# Substitutions in a minibinder against an ArnR1-like winged helix-turn-helix protein

The target is an ArnR1-like winged helix-turn-helix domain-containing protein from Methanomicrobiales.

Target sequence: MSGRRTAFEIYWEILVFCRTPQSFTAIINRCDLNSKTGQEYLRFLVEKGYIVEVAEGDRIRYVATERAGEYTALFSSLYRKLFDAPPRFKL

Starting binder sequence: GNISKSELKSSFKKLFKFLGDPALFLAREAGSEDALRYYLREARRELRRLINNMKRRVRRRGIVDEALENFSFDDLDLDEDVEDHIEEFRRQ

A model of the two together, with the target as the first chain:
Amino acid sequence: MSGRRTAFEIYWEILVFCRTPQSFTAIINRCDLNSKTGQEYLRFLVEKGYIVEVAEGDRIRYVATERAGEYTALFSSLYRKLFDAPPRFKL
Amino acid sequence: GNISKSELKSSFKKLFKFLGDPALFLAREAGSEDALRYYLREARRELRRLINNMKRRVRRRGIVDEALENFSFDDLDLDEDVEDHIEEFRRQ
């Protein structure tokens, strides 16, 4: 994994990306996760109501919920106050 | 700076709850207070890492933020939050 991202940062990336419906493959590629780790993060987010699974035909898409917006807004607001820029997690 | 120490404390405590509240759920499924203590300890460790990462990023970008530079993980005093989760677990 990225040795410098915390779980907080990875959740932020997933939830921001999933503001629009996204496939599992798109999520792991966008967030630089392997399949096992991606499944674990998504299971947490689905179980806690931060992401919902939406059927589009025979495909499953993941979409962030309103509850996720509270988290991403909190994190983005903190980051912006410190950096005056969108969150980026490279050192 | 751009943010007060009080705002930092409030924000980091809210982020702690993002991991701490699911820890209670997982521990209840396992039926184990030891699991809860483990998950809460991991949540604290992740938050400490986040704070340190933010300090490094601010310093590397040449940003001066006295509140963050002087902010210690110990300023959060998460012991009360941890105790609240443990009490809730015991109540079931």

None of these binders has been made or tested, so every structure and binding effect is a prediction.

## L8S and K14R

Do L8S and K14R bring about stronger predicted binding than the starting design has?

Result: No, predicted binding weakens. In the binder's first helix, Leu8 grazes target Leu78, whereas the smaller serine makes no lasting contact. Arg14 rests on target Leu74 just as the lysine does. Binder Glu7 also loses its salt bridge to target Lys81. Neither substitution can be blamed individually.

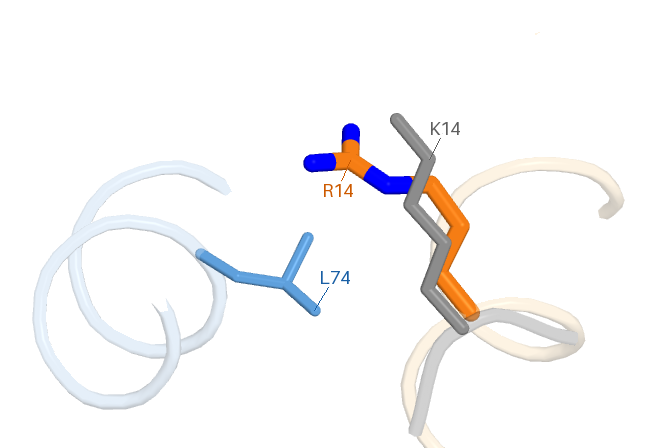
K14R beside target Leu74, with the old side chain in gray, the new one in orange and target residues in blue. The close-ups each come from a single predicted structure, whose polar contacts are dashed; the text follows the consensus of the predictions, so the two can differ.

## L8R, L15F and F18M

Does the mutant with L8R, L15F and F18M lose or gain predicted affinity relative to the starting design?

Result: It loses a great deal, and the model cannot place it reliably on the target. Originally, binder Leu15 sits against target Tyr71, Leu74 and Phe75, and binder Phe18 against target Phe8, Tyr11, Tyr50 and Tyr71. Reshaping both, while putting a charge near target Leu78, may spoil the first helix's hydrophobic fit.

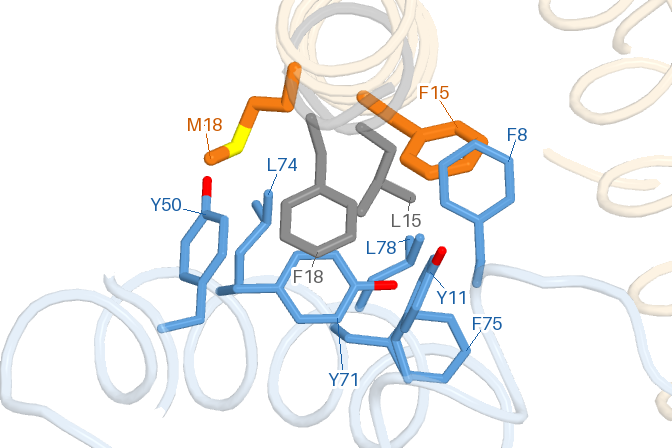
L15F and F18M laid onto the earlier design's pose, near target Phe8, Tyr11, Tyr71 and Leu74.

## S11W, I63W and L68V

Is the interaction likely to be reinforced by S11W, I63W and L68V?

Result: No, it is likely undermined. Binder Ser11 meets target Leu78, and tryptophan extends that contact to Leu74 and Ser77. In a binder loop, Trp63 lies on target Leu82 in place of Ile63's partner, Phe83, while Val68 nearly lets go of target Leu82. Covering more surface at one position evidently does not ensure a better overall fit.

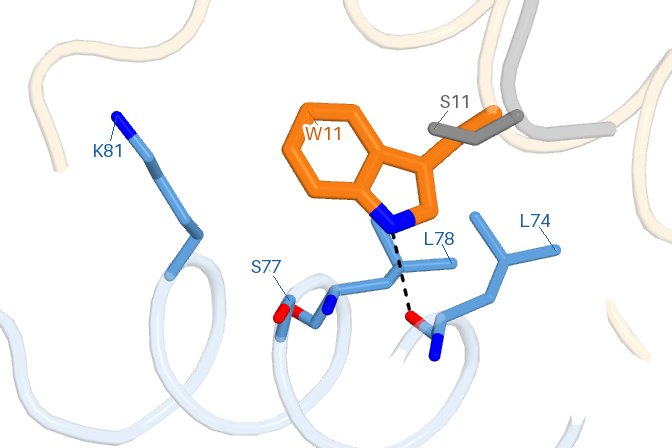
S11W with target Leu74, Ser77, Leu78 and Lys81.

## F18N, F25Y and L50M

Are F18N, F25Y and L50M expected to sacrifice binding strength?

Result: Yes, predicted strength is sacrificed. Binder Asn18 hydrogen-bonds to target Tyr50 but gives up the phenylalanine's contacts with target Phe8 and Tyr11. Binder Tyr25 newly reaches target Glu47, and Met50, in the second helix, trades target Glu9 for Thr6. Removing a ring from an aromatic patch is a plausible cause, though it is not tested alone.

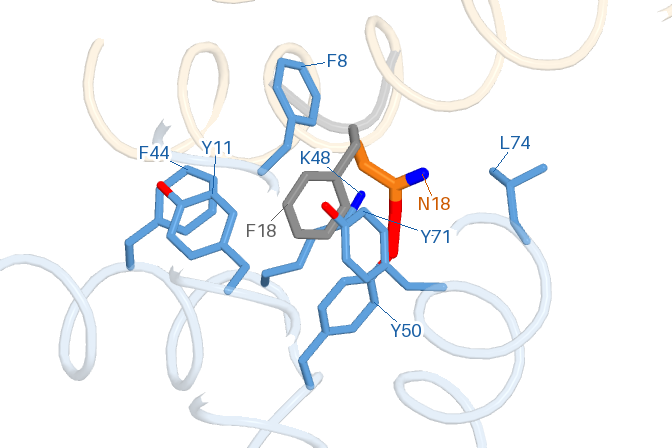
F18N among target Phe8, Tyr11, Lys48, Tyr50 and Tyr71.

## L15F and R56Y

Do L15F and R56Y bring about stronger computed binding?

Result: No, computed binding weakens. Binder Phe15 keeps the leucine's partners and adds target Phe8 and Leu78, while Tyr56 only brushes target Met1. However, binder Ser11 leaves target Leu78, and binder Met54 leaves target Phe75. The larger ring may be displacing its neighbors.

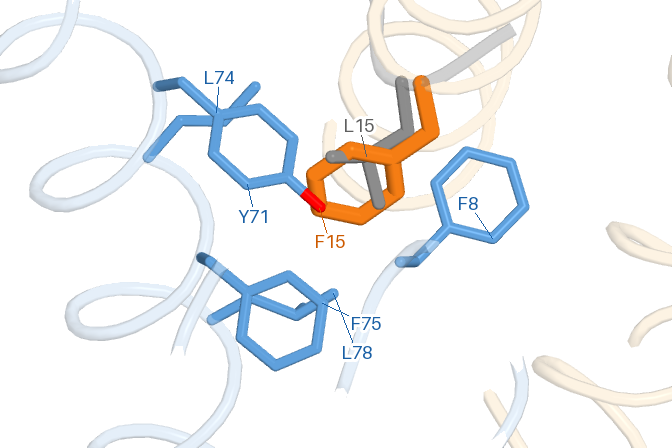
L15F with target Phe8, Tyr71, Leu74, Phe75 and Leu78.

## R49M

Does the R49M mutant lose or gain predicted affinity?

Result: Neither, and the starting design remains the best design so far. Arg49, in the binder's second helix, hydrogen-bonds to the backbone of target Arg5 and leans on target Thr6. Methionine keeps only the Thr6 contact, which suggests that this hydrogen bond contributes little.

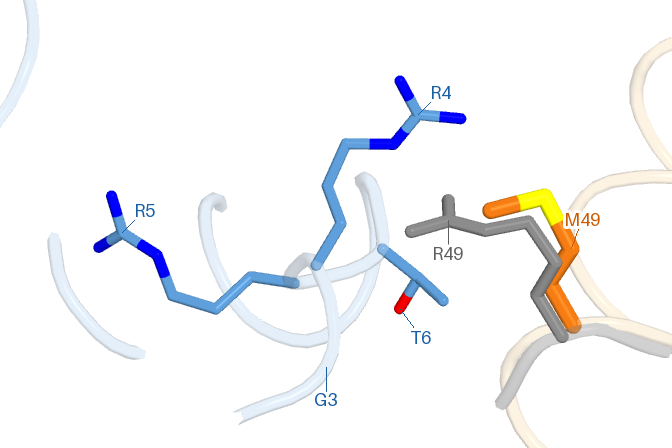
R49M beside target Arg4, Arg5 and Thr6.

## L26R and M54F

Are L26R and M54F likely to reinforce the interaction?

Result: Yes, it is likely reinforced, and both substitutions carry forward in the new best design so far. Binder Met54 contacts target Phe75, Leu78 and Leu82; phenylalanine keeps these and adds Tyr79 and Phe83. A broad, rigid ring plausibly fills this hydrophobic patch better. Binder Arg26 skims target Tyr11, where the leucine has no partner, and may share the credit.

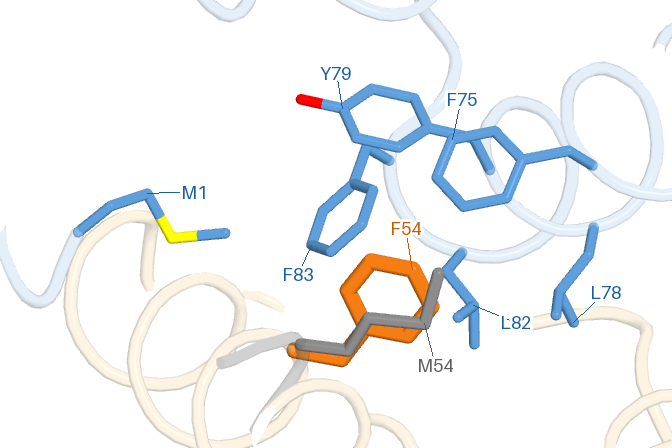
M54F among target Phe75, Leu78, Tyr79, Leu82 and Phe83.

## F16I, F25K and L47I

Do F16I, F25K and L47I sacrifice predicted binding strength?

Result: Yes, strength is predicted to fall. In the best design so far, binder Phe25 spreads across target Arg43, Phe44, Glu47 and Lys48, but lysine keeps only Phe44. Both new isoleucines touch target Phe8, while binder Leu15 loses it. The shrunken contact at position 25, with a positive charge near the target's arginine and lysine, may contribute.

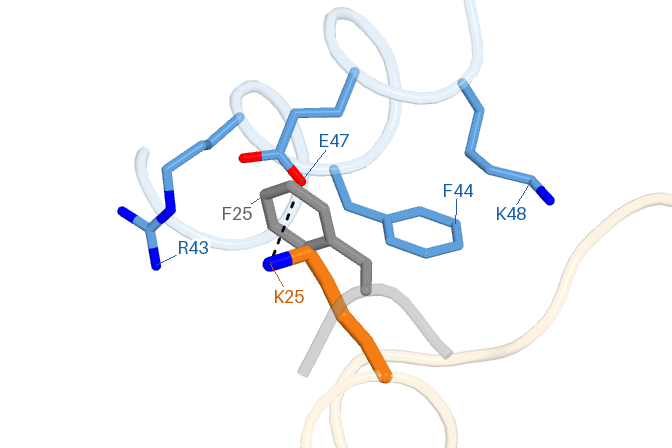
F25K with target Arg43, Phe44, Glu47 and Lys48.

## E46K

Does E46K bring about stronger predicted binding than the best design so far has?

Result: Yes, stronger binding is predicted, and Lys46 is kept. In the binder's second helix, Glu46 forms a salt bridge with target Arg4 and a hydrogen bond to the backbone of target Ala7. Lysine gives up both and only grazes target Ala7, Phe8 and Tyr11. Binder Leu50 and Asn53 pick up target Thr6, but the contacts do not clearly explain the gain.

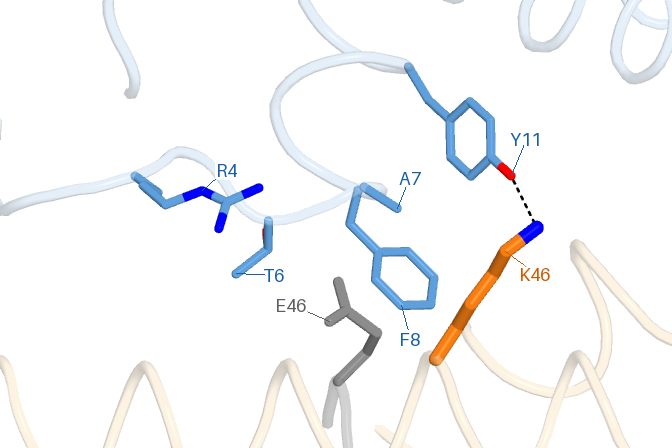
E46K near target Arg4, Thr6, Ala7, Phe8 and Tyr11.

## P22A, R26P and R60G

Does the mutant with P22A, R26P and R60G lose or gain computed affinity?

Result: It loses heavily. Binder Ala22 touches target Phe44 in place of the proline's partners, Lys48 and Tyr50. Binder Arg26, by now in a salt bridge with target Glu47, becomes a proline with no partner. Position 60 stays clear of the target either way. The new proline and glycine both tend to destabilize helices, which may compound the lost bridge.

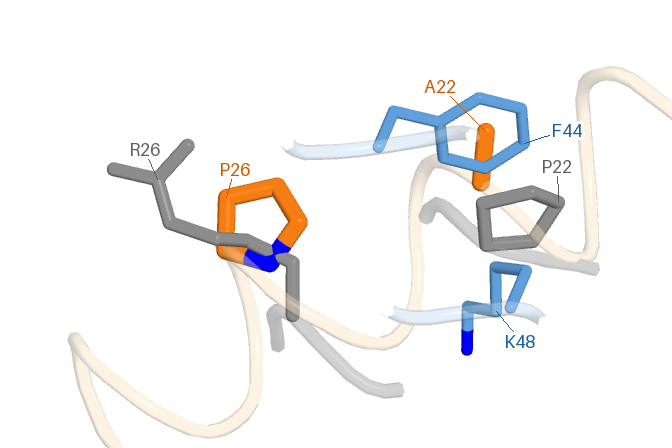
P22A and R26P near target Phe44 and Lys48, with the old binder laid onto the new pose.

## H85F

Is H85F likely to reinforce the interaction?

Result: No, it is likely undermined. Position 85 lies in the binder's fourth helix, where neither histidine nor phenylalanine holds a contact with the target. The contacts do not explain the loss, which may be an indirect effect on the binder's fold.

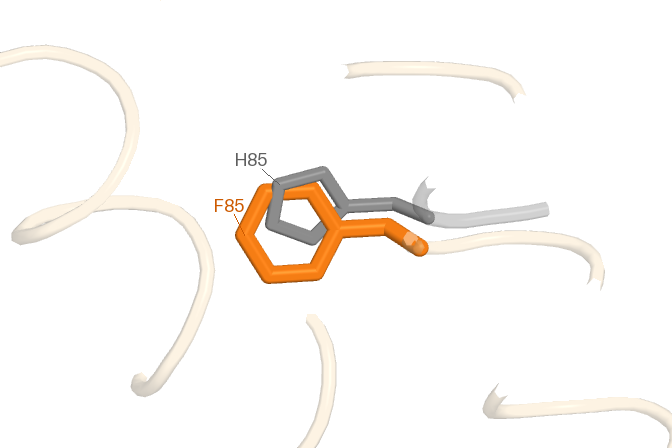
H85F, with the old binder laid onto the new pose and no target residue close enough to show.

## G1Q, F54M and R60E

Are G1Q, F54M and R60E expected to sacrifice binding strength?

Result: Yes, predicted strength drops sharply. Binder Met54 touches target Leu78 but lacks the phenylalanine's contacts with Tyr79 and Phe83. Binder Gln1 loses the glycine's backbone hydrogen bond to target Asp84, and Glu60 merely brushes the target's amino terminus. This agrees with a preference for phenylalanine at position 54, without isolating it.

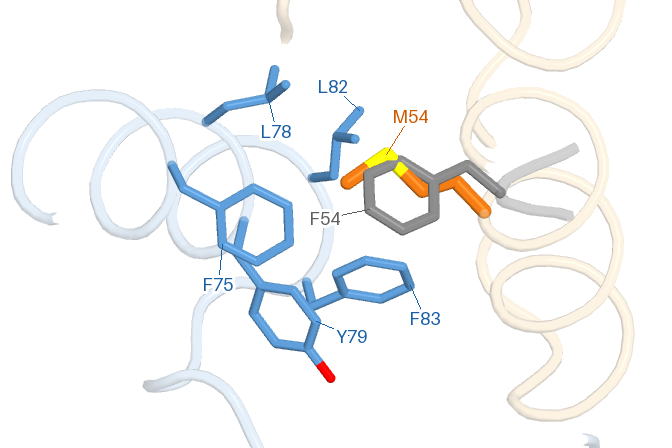
F54M among target Phe75, Leu78, Tyr79, Leu82 and Phe83.

## A23F

Does A23F bring about stronger predicted binding?

Result: No, predicted binding weakens greatly. Ala23, in the binder's first helix, has no target partner, whereas phenylalanine reaches target Phe44. The added aromatic contact cannot itself account for the loss. One possibility is that the ring crowds a space where only a small side chain fits.

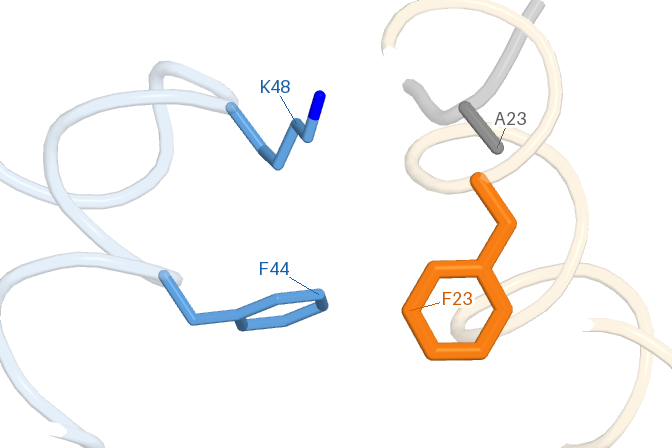
A23F near target Phe44 and Lys48.

## K14E and F18Y

Does the mutant with K14E and F18Y lose or gain predicted affinity?

Result: It loses by a wide margin. Binder Tyr18 keeps target Tyr50 and Tyr71 and adds Leu74, but loses Tyr11, Phe44 and the backbone hydrogen bond to Tyr50. Binder Glu14 still rests on target Leu74. The added hydroxyl may shift the ring out of place, and the reversed charge may also matter.

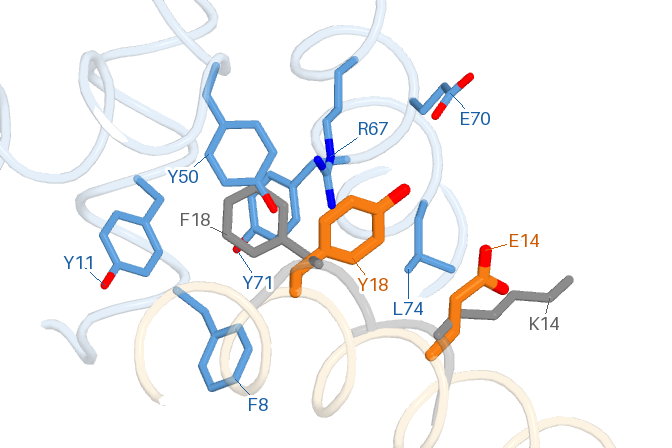
K14E and F18Y with target Tyr11, Tyr50, Glu70, Tyr71 and Leu74.

## G1T and L19V

Are G1T and L19V likely to reinforce the interaction?

Result: No, it is likely undermined. Binder Leu19 spans target Phe8, Tyr11 and Phe44, but the shorter valine reaches only Phe8. Binder Thr1 lacks the glycine's backbone hydrogen bond to target Asp84. Either loss could be responsible, and valine is also less suited to a helix.

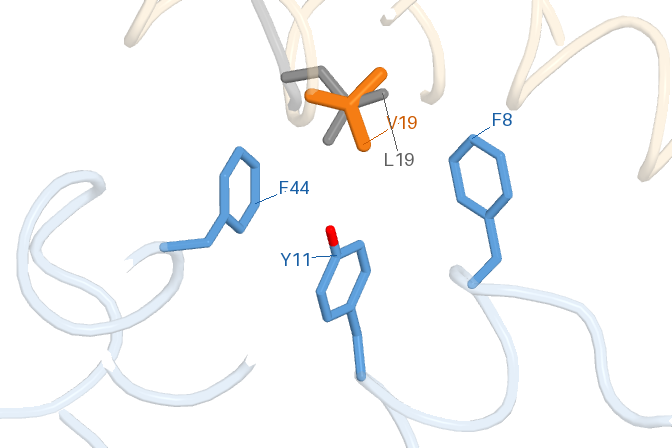
L19V with target Phe8, Tyr11 and Phe44.

## P22Q, K46E and V58A

Do P22Q, K46E and V58A sacrifice predicted binding strength?

Result: No, predicted strength improves greatly, and this mutant becomes the best design so far. Binder Pro22 lies against target Lys48 and Tyr50, whereas glutamine hydrogen-bonds to Tyr11 and nestles against Tyr11 and Phe44. It also supplies the backbone NH that proline lacks, perhaps steadying the first helix.

The restored binder Glu46 touches target Thr6, and Ala58 has less contact with target Phe83 than the valine. Gln22 is an appealing explanation, but it is not tested separately. The return to glutamate shows that this gain does not need Lys46.

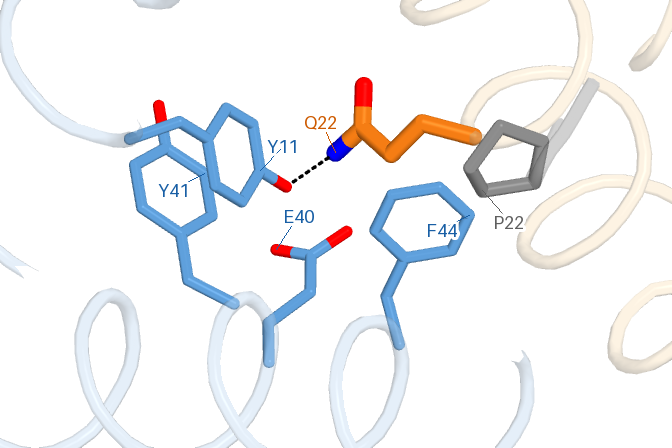
P22Q with target Tyr11, Glu40, Tyr41 and Phe44, with the old binder laid onto the new pose.

## L15K, F25I and R61K

Do L15K, F25I and R61K bring about stronger computed binding?

Result: No, computed binding weakens severely, and no dependable bound arrangement emerges. Beforehand, binder Leu15 sits among target Phe8, Tyr71 and Leu74, binder Phe25 covers target Arg43, Phe44 and Glu47, and binder Arg61 is peripheral. Burying a lysine in the leucine's hydrophobic site would be costly, and losing the ring at position 25 may add to that.

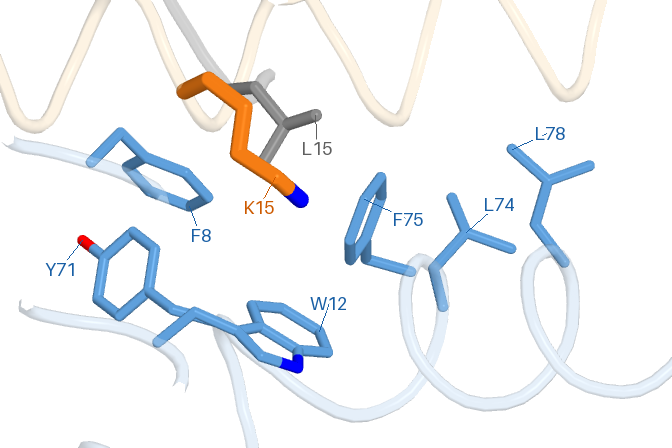
L15K among target Phe8, Trp12, Tyr71, Leu74, Phe75 and Leu78.

## A58G

Does the A58G mutant lose or gain predicted affinity?

Result: Neither, so alanine stays. Both residues make only glancing contact with target Phe83 from the binder's second helix. The alanine's methyl group appears to add little to the interface.

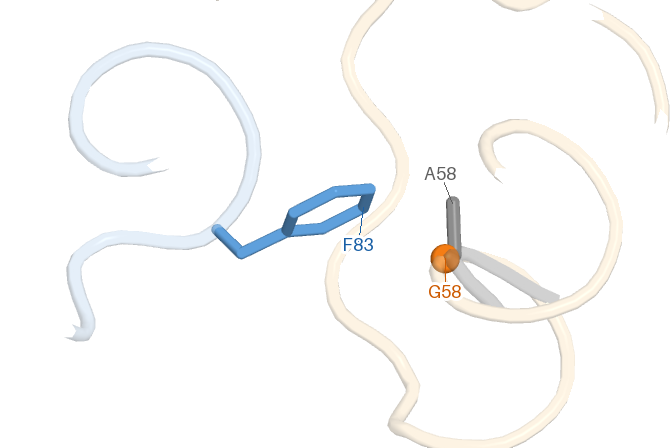
A58G beside target Phe83.

## S11D and L68V

Are S11D and L68V likely to reinforce the interaction?

Result: No, it is likely left about as it is, and neither substitution is kept. Binder Asp11 retains the serine's contact with target Leu78, adds Leu74 and forms a salt bridge with Lys81. Binder Val68 meets target Leu82 as the leucine does. The bridge brings no net gain, perhaps because it is offset by the cost of removing water from the aspartate.

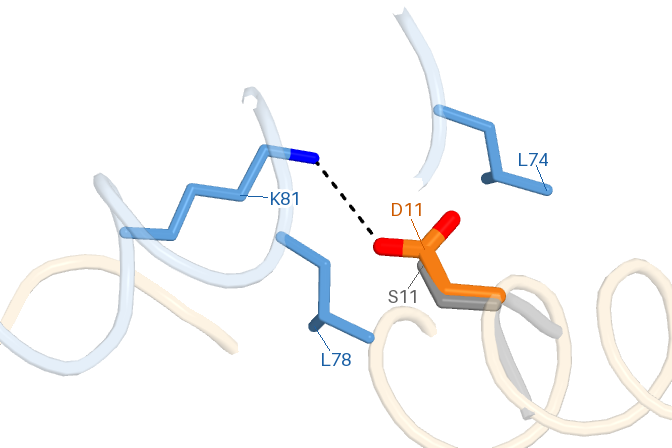
S11D with target Leu74, Leu78 and Lys81.

## What the predictions favor

The best design overall comes from the P22Q, K46E and V58A mutant and is predicted to bind far better than the starting design. Its net substitutions are P22Q, L26R, M54F and V58A.

Final binder sequence: GNISKSELKSSFKKLFKFLGDQALFRAREAGSEDALRYYLREARRELRRLINNFKRRARRRGIVDEALENFSFDDLDLDEDVEDHIEEFRRQ

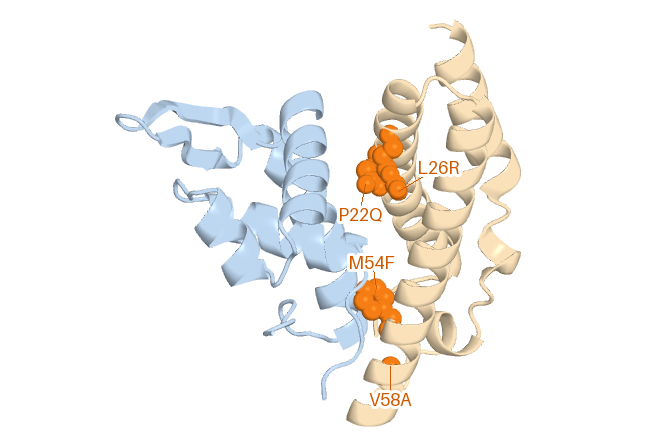
The final complex, with the target in pale blue, the binder in pale orange and side chains that differ from the start as orange spheres.

The predictions favor close-fitting hydrophobic side chains across the target's aromatic surface. In the binder's first helix, that means leucine at 15 and 19 and phenylalanine at 18, covering target Phe8, Tyr11, Phe44, Tyr50, Tyr71 and Leu74. In its second helix, Leu47 and Leu50 meet target Phe8, while Phe54 fills the patch formed by target Phe75, Leu78, Tyr79, Leu82 and Phe83.

Beside this core, the favored binder has Gln22 hydrogen-bonding to target Tyr11 and Phe25 lying over target Phe44. Binder Glu7, Arg26 and Glu29 pair with target Lys81, Glu40 and Arg43, respectively, although salt bridges alone are a poor guide to the outcome. Binder positions 49 and 58 tolerate the single substitutions tried.

The predictions disfavor phenylalanine at binder positions 23 and 85. With less certainty, since these substitutions come in groups, they also argue against charge or extra bulk at 15, replacing the phenylalanines at 18, 25 or 54, shortening Leu19, and placing proline at 26.